Designing a nanobody against an I36 peptidase inhibitor

The target is a Microbacteriaceae protein of peptidase inhibitor family I36, possibly a single domain of it. The binder is a 126-residue nanobody, numbered sequentially rather than by an antibody scheme.

Target: MTALGASAASAAGPAVAPPPAAAAGESCWYAVDTGQSLCVTTGEDLVAAVAEEKGVLLIIPNGETVSGRKVDARREAALAPAGLLASTAVSTIYDDNNYGGGSYTMSVSSGSCATTAFGFTDIGPLGWYNRVSSFKSYGGCKTALFSSTNYGGSTTGYSTSLSSVGSMNDLAKSWRVSG

Starting design: QVQLQESGGGLVQAGGSLTLSCAVSGLILGITAMGWFRQAPGKEREFVAAIELIGGNTYYTDSVKGRFTISRDNAKNTVFLQMNSLKPEDTAVYYCAARNEVTPDSYGLRSLYAYWGQGTQVTVSS

Computed backbone of the complex, before any changes:
Amino acid sequence: MTALGASAASAAGPAVAPPPAAAAGESCWYAVDTGQSLCVTTGEDLVAAVAEEKGVLLIIPNGETVSGRKVDARREAALAPAGLLASTAVSTIYDDNNYGGGSYTMSVSSGSCATTAFGFTDIGPLGWYNRVSSFKSYGGCKTALFSSTNYGGSTTGYSTSLSSVGSMNDLAKSWRVSG
Amino acid sequence: QVQLQESGGGLVQAGGSLTLSCAVSGLILGITAMGWFRQAPGKEREFVAAIELIGGNTYYTDSVKGRFTISRDNAKNTVFLQMNSLKPEDTAVYYCAARNEVTPDSYGLRSLYAYWGQGTQVTVSS
Repeated sequence: MTALGASAASAAGPAVAPPPAAAAGESCWYAVDTGQSLCVTTGEDLVAAVAEEKGVLLIIPNGETVSGRKVDARREAALAPAGLLASTAVSTIYDDNNYGGGSYTMSVSSGSCATTAFGFTDIGPLGWYNRVSSFKSYGGCKTALFSSTNYGGSTTGYSTSLSSVGSMNDLAKSWRVSG
Repeated sequence: QVQLQESGGGLVQAGGSLTLSCAVSGLILGITAMGWFRQAPGKEREFVAAIELIGGNTYYTDSVKGRFTISRDNAKNTVFLQMNSLKPEDTAVYYCAARNEVTPDSYGLRSLYAYWGQGTQVTVSS
């Protein structure tokens, strides 16, 4: 049997680790350009956990709530002097309406939505098929969800945030972020 | 706009080696990866190799692993494909391509590449 995983089977093996699958009640972070990741129980301090466990300062622009905890700019500033490498959040998807429940946060260590799009052509391996009910975007980014893989099918269109994805509820299979 | 220019194609005997180059010019802000695709007569264009411009991660189709190496010149916006141990089935027009997206779960999907060169012919004689 020579079948490898769907989209990446022919690659020489990525230097970037694949994203972790999230269980219900987890909030996960994945840096799309480095492959670093961490999952915590929803409600725990994701930014502190990422700094402690991975040596990365996860920046959440505008003090938005991530993983059920509002990120405080004073706390981000307190962590910055430790010499941590930064990764900036671009989008978070949520299990429940109004940015509730489990979550998955995509971040980048370089670049921005001003010039680059980011995404997953298939959110099944993340454990997120048909789970997204709301989303946020950060730092000038906008997020779209799609009902088919590879950014196909029906779409929410691009928005900075949606407290409810409406008719796309329980349909999302891919997730794209751009400016 | 982004423009891609391939060079280095030609005729080579089986078992031989060839290096392709792809120069990128124009507005290059936001380009995140470069790749090579190839198209043999009567076949669809297929993925060969890609390199991410941030981090330098590389990806290859199975039929070229161990024989082809993609690399870049950090001082220039130039990407290379070193092709060793060439076989007649490597005969194709080779296209350089670039994308301005980061999609860690899909590197060989042709539709994610927005910019393409004109192609360079590689012919491997038996």

The starting design sits with CDR3 along target residues Ala117 to Asp122, pairing backbone to backbone with Ala117 and Gly119. CDR1 touches target Thr115 and Thr116, while CDR2 and nearby framework lie against target Ala11 to Ala15. All structures and effects on binding are computed estimates, untested by experiment. Each design mutates the parent, meaning the best design so far, and is compared with it.

1. Binder Asn100 to Arg and Thr103 to Val are both in CDR3. Asn100 pairs its backbone with target Ala117, and Thr103 rests on target Gly119 and Tyr151. Following these mutations, predicted binding is greatly reduced. No reliable pose emerges, and the two effects cannot be separated.

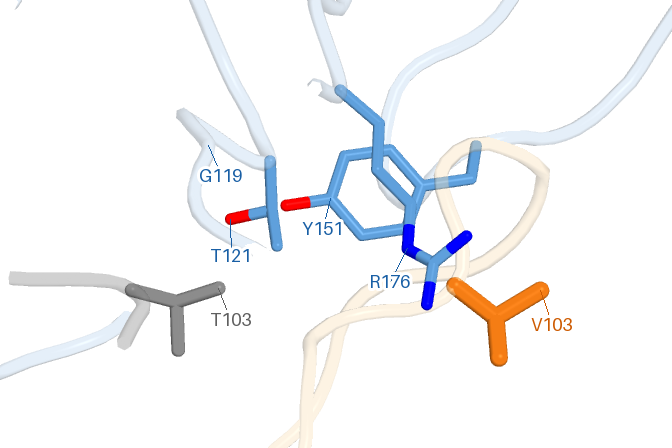
Thr103 to Val, overlaid on the parent's pose near target Gly119, Thr121 and Tyr151, with the old side chain gray, the new one orange and the target blue. In every panel, a dashed line is a polar contact in that particular model; the discussion ignores those that don't recur across predictions.

2. Binder Asn100 to Tyr changes that backbone-pairing residue alone. The predicted verdict is strongly unfavorable, again without a dependable pose. Tyrosine could make the same backbone bond, so its bulk may disturb the loop instead, as arginine's may have.

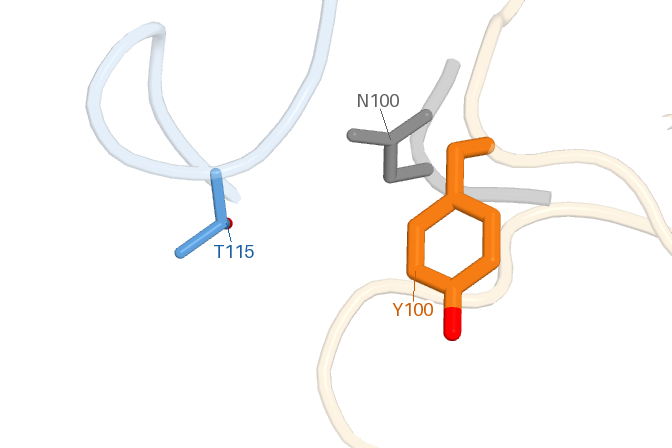
Asn100 to Tyr, near target Thr115.

3. Binder Pro104 to Ile replaces a CDR3 ring lying against target Tyr30, Val32 and Phe120. The computed change in binding is a decrease. Isoleucine keeps these partners and adds target Pro19, but the pose shifts and binder Asp105 loses its hydrogen bonds to the target backbone. Proline's rigidity probably positions its neighbor.

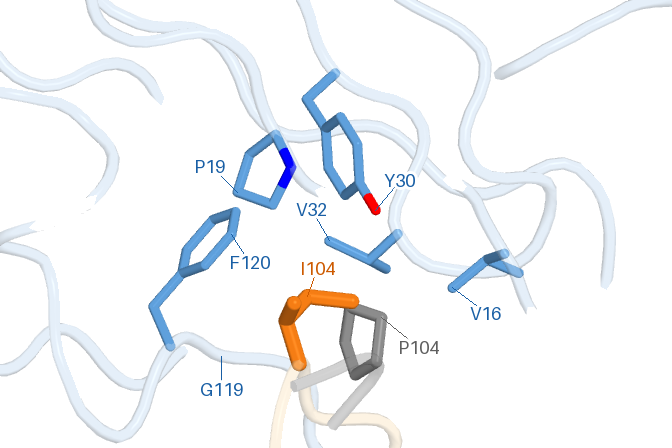
Pro104 to Ile, among target Pro19, Tyr30, Val32 and Phe120.

4. Binder Asp105 to Thr alters a CDR3 residue that touches target Phe120 and hydrogen-bonds to Thr121's side chain and the backbone of Thr121 and Asp122. Following this mutation, modeled binding is reduced. The binder moves, and threonine keeps only the side-chain bond. A carboxylate likely suits these backbone amides better than a hydroxyl.

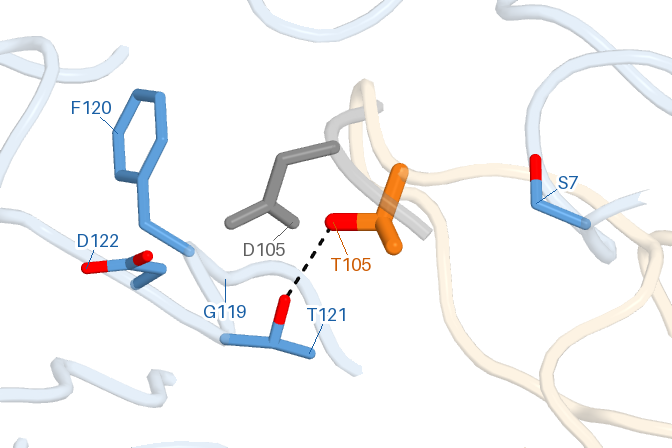
Asp105 to Thr, beside target Phe120, Thr121 and Asp122.

5. Binder Leu29 to Ser, in CDR1, accompanies Val102 to Tyr. Leu29 touches target Thr115, while Val102 contacts target Val32 and Phe118 and pairs its backbone with Ala117 and Gly119. The predicted verdict is neutral, so the parent stays. Tyrosine keeps those contacts and adds target Asp33, Val108 and Thr116, but serine only grazes Thr115. A gain and a loss may cancel.

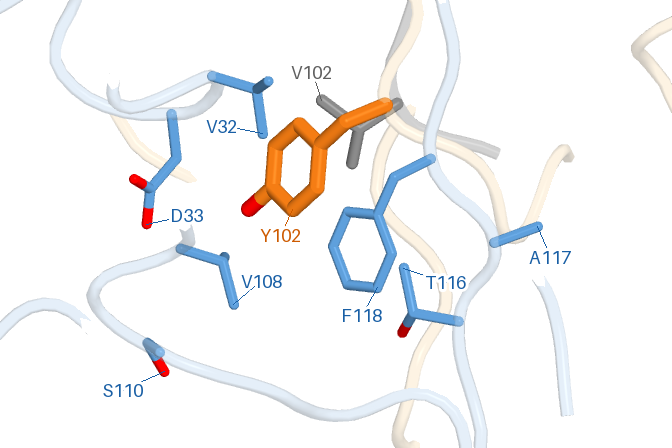
Val102 to Tyr, among target Val32, Asp33, Val108, Thr116 and Phe118.

6. Binder Gly55 to Leu, at a CDR2 position without lasting target contact, is paired with Val102 to Tyr. The computed change in binding is an increase, and this design becomes the parent. Tyr102 makes the same wider contacts, Leu55 reaches target Thr34, and binder Lys65 meets target Ser10. The larger side chains plausibly bury more surface, though neither is tested alone.

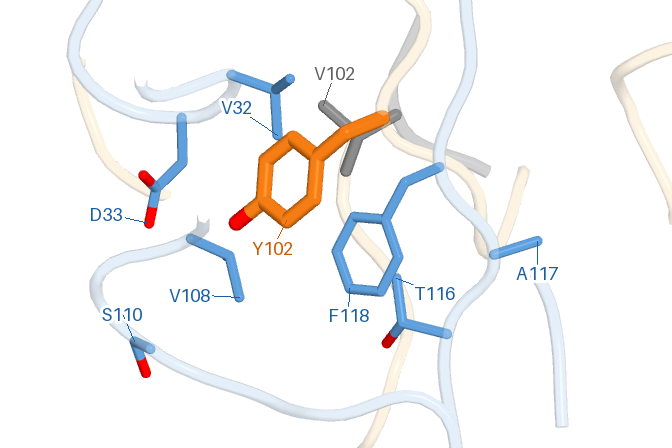
Val102 to Tyr, with target Val32, Asp33, Val108, Thr116 and Phe118.

7. Binder Ile54 to Ser changes another CDR2 residue with no consistent target partner. Following this mutation, predicted binding is enhanced, and the serine is carried forward. Ser54 hydrogen-bonds to the backbone of target Asp33, although binder Leu29 leaves target Thr115. A small hydroxyl apparently satisfies a polar group that isoleucine cannot.

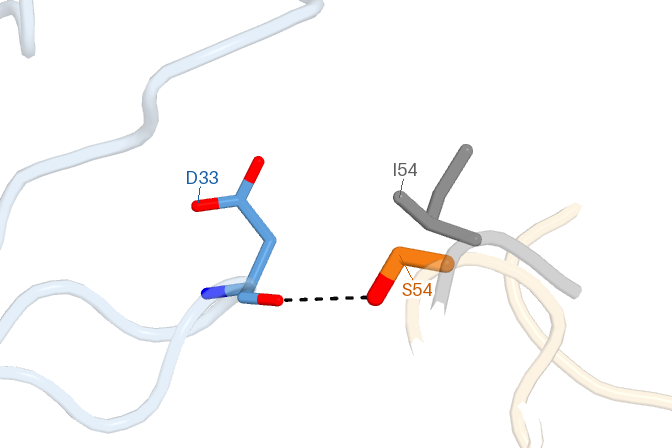
Ile54 to Ser, beside target Asp33.

8. Binder Thr103 to Val comes with Ser106 to Gly in CDR3. In this parent, Thr103 rests on target Thr121, which Ser106 just brushes. The modeled verdict is unfavorable. Both new residues make only faint contact. Glycine may loosen the loop, but the contacts do not settle the cause.

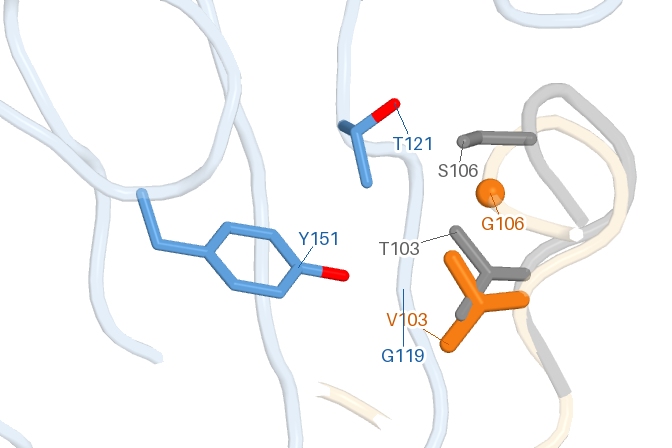
Thr103 to Val and Ser106 to Gly, near target Gly119, Thr121 and Tyr151.

9. Binder Tyr59 to Phe, in CDR2, is combined with Pro104 to Tyr. Tyr59 now has no stable target contact, while Pro104 still lies against target Tyr30, Val32 and Phe120. The computed change in binding is a large decrease. No trustworthy pose is found. Losing proline is the likelier cause, given design 3, but it is not isolated here.

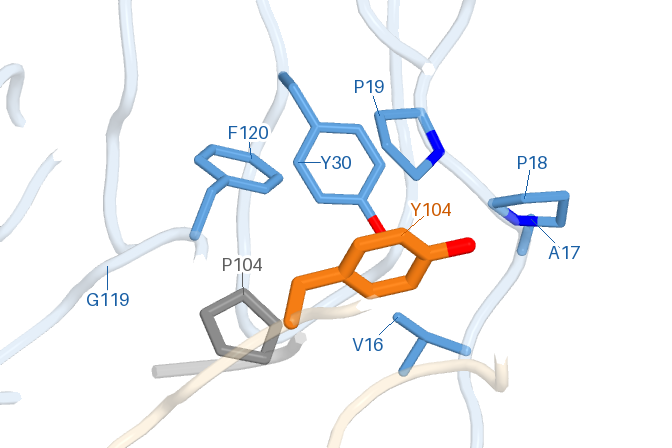
Pro104 to Tyr, near target Pro19, Tyr30 and Phe120.

10. Binder Tyr59 to Thr joins Tyr102 to Ile, which replaces the ring spanning target Val32, Asp33, Val108, Thr116 and Phe118. Following these mutations, predicted binding is reduced. Thr59 finds target Ala12, but Ile102 reaches neither Asp33 nor Val108. Binder Gly30, Ser54 and Leu55 also lose contacts, suggesting that the ring helps seat CDR1 and CDR2.

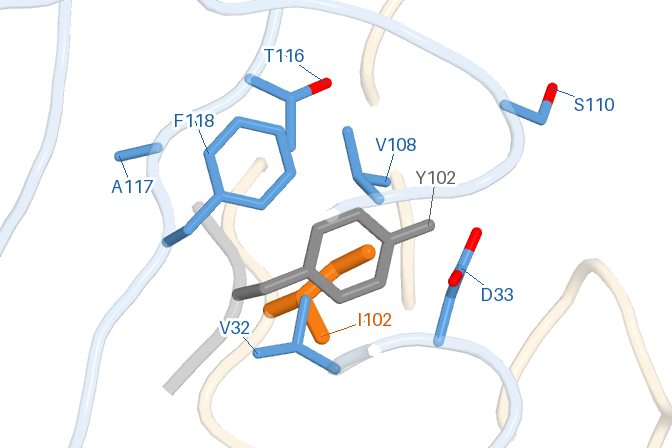
Tyr102 to Ile, among target Val32, Asp33, Val108 and Phe118.

11. Binder Thr103 to Gln and Asp105 to Leu replace residues that both touch target Thr121, with Asp105 also bonding to the backbone there. The predicted verdict is unfavorable. Gln103 hydrogen-bonds to target Tyr151 and the Thr121 backbone, while Leu105 meets target Pro19, Phe120 and Pro125. These gains apparently cannot replace aspartate's hydrogen bonds, consistent with design 4.

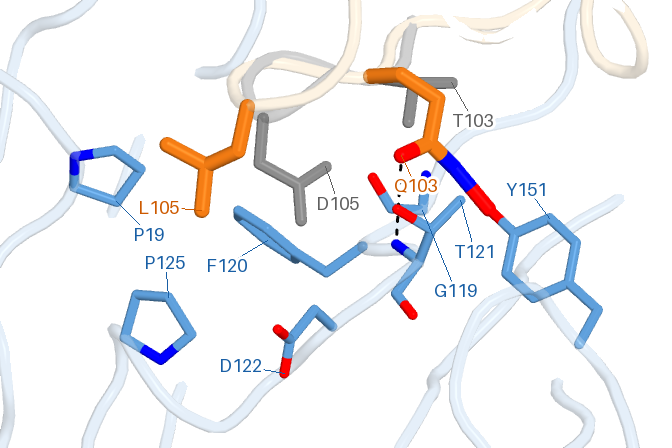
Thr103 to Gln and Asp105 to Leu, near target Phe120, Thr121, Asp122 and Tyr151.

12. Binder Tyr102 to Leu, in the patch around target Val32 and Phe118, comes with Ser106 to Gly at the edge of target Thr121. The computed change in binding is a large decrease. Leu102 keeps the backbone pairing but misses target Val108 and Thr116, and Gly106 has no lasting contact. The pose shifts, and binder Ser54 and Leu55 lose their hold on target Asp33 and Thr34. A smaller filler and a looser loop may both contribute.

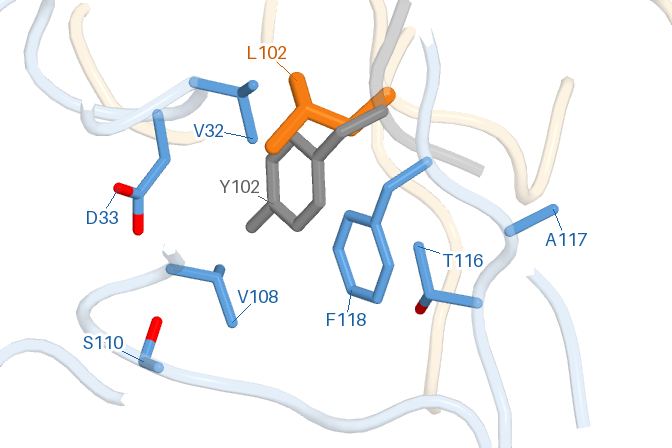
Tyr102 to Leu, among target Val32, Val108, Thr116 and Phe118.

13. Binder Gly30 to Leu, in CDR1, accompanies Leu109 to Tyr, in CDR3. Gly30's backbone hydrogen-bonds to target Thr116, and Leu109 touches target Asn150. Following these mutations, modeled binding is greatly reduced. Tyr109 keeps Asn150, but Leu30 trades the hydrogen bond for contact with target Thr115. The binder shifts and its Asn100 unpairs from target Ala117, suggesting little room for a side chain at position 30.

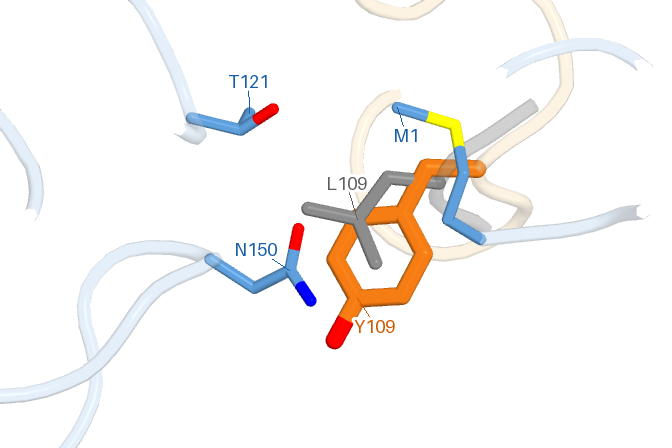
Leu109 to Tyr, near target Thr121 and Asn150.

14. Binder Arg99 to Met, at a CDR3 position without regular target contact, is paired with Thr103 to Val, beside target Thr121. The predicted verdict is favorable, making this the new parent. Met99 stays off the target and Val103 only skims it, but binder Ser54 and Leu55 close on target Asp33, and binder Glu101 meets target Phe118. The effect may be indirect, through loop shape. Val103 also appears in designs 1 and 8, so neither mutation can take sole credit.

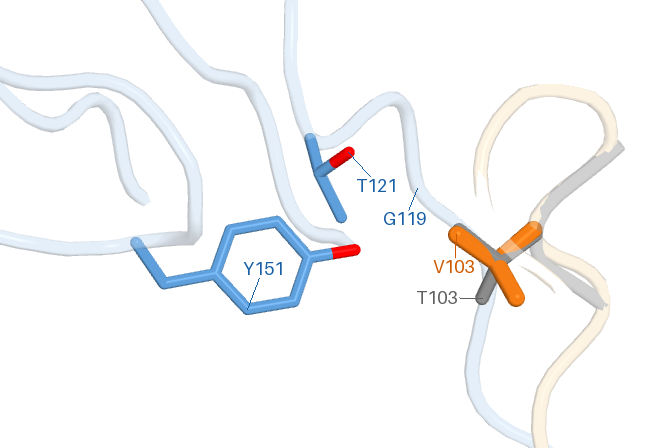
Thr103 to Val, near target Gly119, Thr121 and Tyr151.

15. Binder Gly30 to His comes with Glu101 to Leu in CDR3. Gly30 bonds to target Thr116, while Glu101 touches target Ala117 and Phe118, hydrogen-bonds to Tyr151 and forms a salt bridge with Arg176. The computed change in binding is a large decrease. In a shifted pose, His30 touches Thr115 instead, and Leu101 retains only Ala117 and Phe118. Crowding at position 30 and the lost charge pair are both plausible causes.

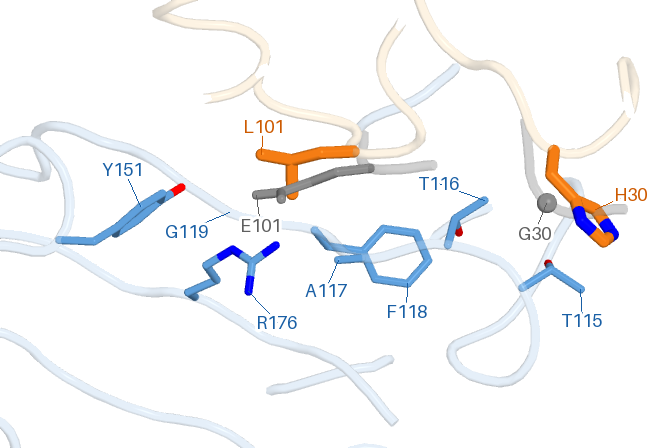
Gly30 to His and Glu101 to Leu, near target Thr115, Thr116, Tyr151 and Arg176.

16. Binder Leu55 to Pro accompanies Pro104 to Glu. Leu55 contacts target Val16, Asp33 and Thr34, and Pro104 sits on target Tyr30, Val32 and Phe120. Following these mutations, predicted binding is greatly reduced. No convincing pose remains. A charge probably suits that nonpolar patch poorly, and proline may distort CDR2.

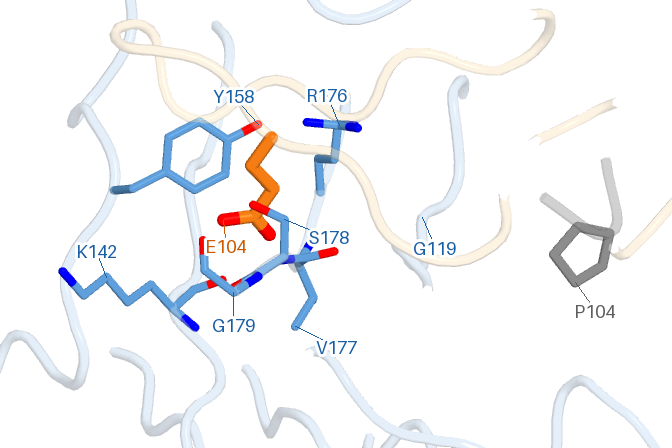
Pro104 to Glu, overlaid on the parent's pose, with target Gly119, Lys142 and Arg176.

The best design overall is design 14, carrying Ile54 to Ser, Gly55 to Leu, Arg99 to Met, Val102 to Tyr and Thr103 to Val. Its modeled interface is confident, and it is predicted to bind far better than the starting design.

Final design: QVQLQESGGGLVQAGGSLTLSCAVSGLILGITAMGWFRQAPGKEREFVAAIELSLGNTYYTDSVKGRFTISRDNAKNTVFLQMNSLKPEDTAVYYCAAMNEYVPDSYGLRSLYAYWGQGTQVTVSS

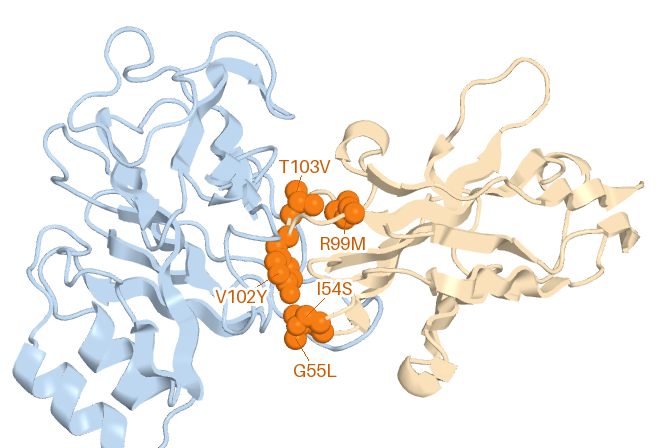
The final complex, with the target pale blue, the binder pale orange and side chains that differ from the start as orange spheres.

For this target, the predictions favor a CDR3 that pairs its backbone with target Ala117 and Gly119 through binder Asn100 and Tyr102, with the tyrosine ring reaching target Asp33 and Val108. They favor rigid, nonpolar Pro104 against target Tyr30, Val32 and Phe120, and acidic side chains on either side: Glu101 facing target Arg176 and Tyr151, and Asp105 facing the backbone of target Thr121 and Asp122. In CDR2, they favor a small hydroxyl at position 54 and leucine at 55, beside target Asp33 and Thr34.

They disfavor bulk at binder positions 30 and 100, aliphatic replacements for Tyr102, glycine at 106, and loss of the proline or either acid. The evidence is clearest for positions 54, 100, 104 and 105, each changed alone, while the rest comes from paired mutations.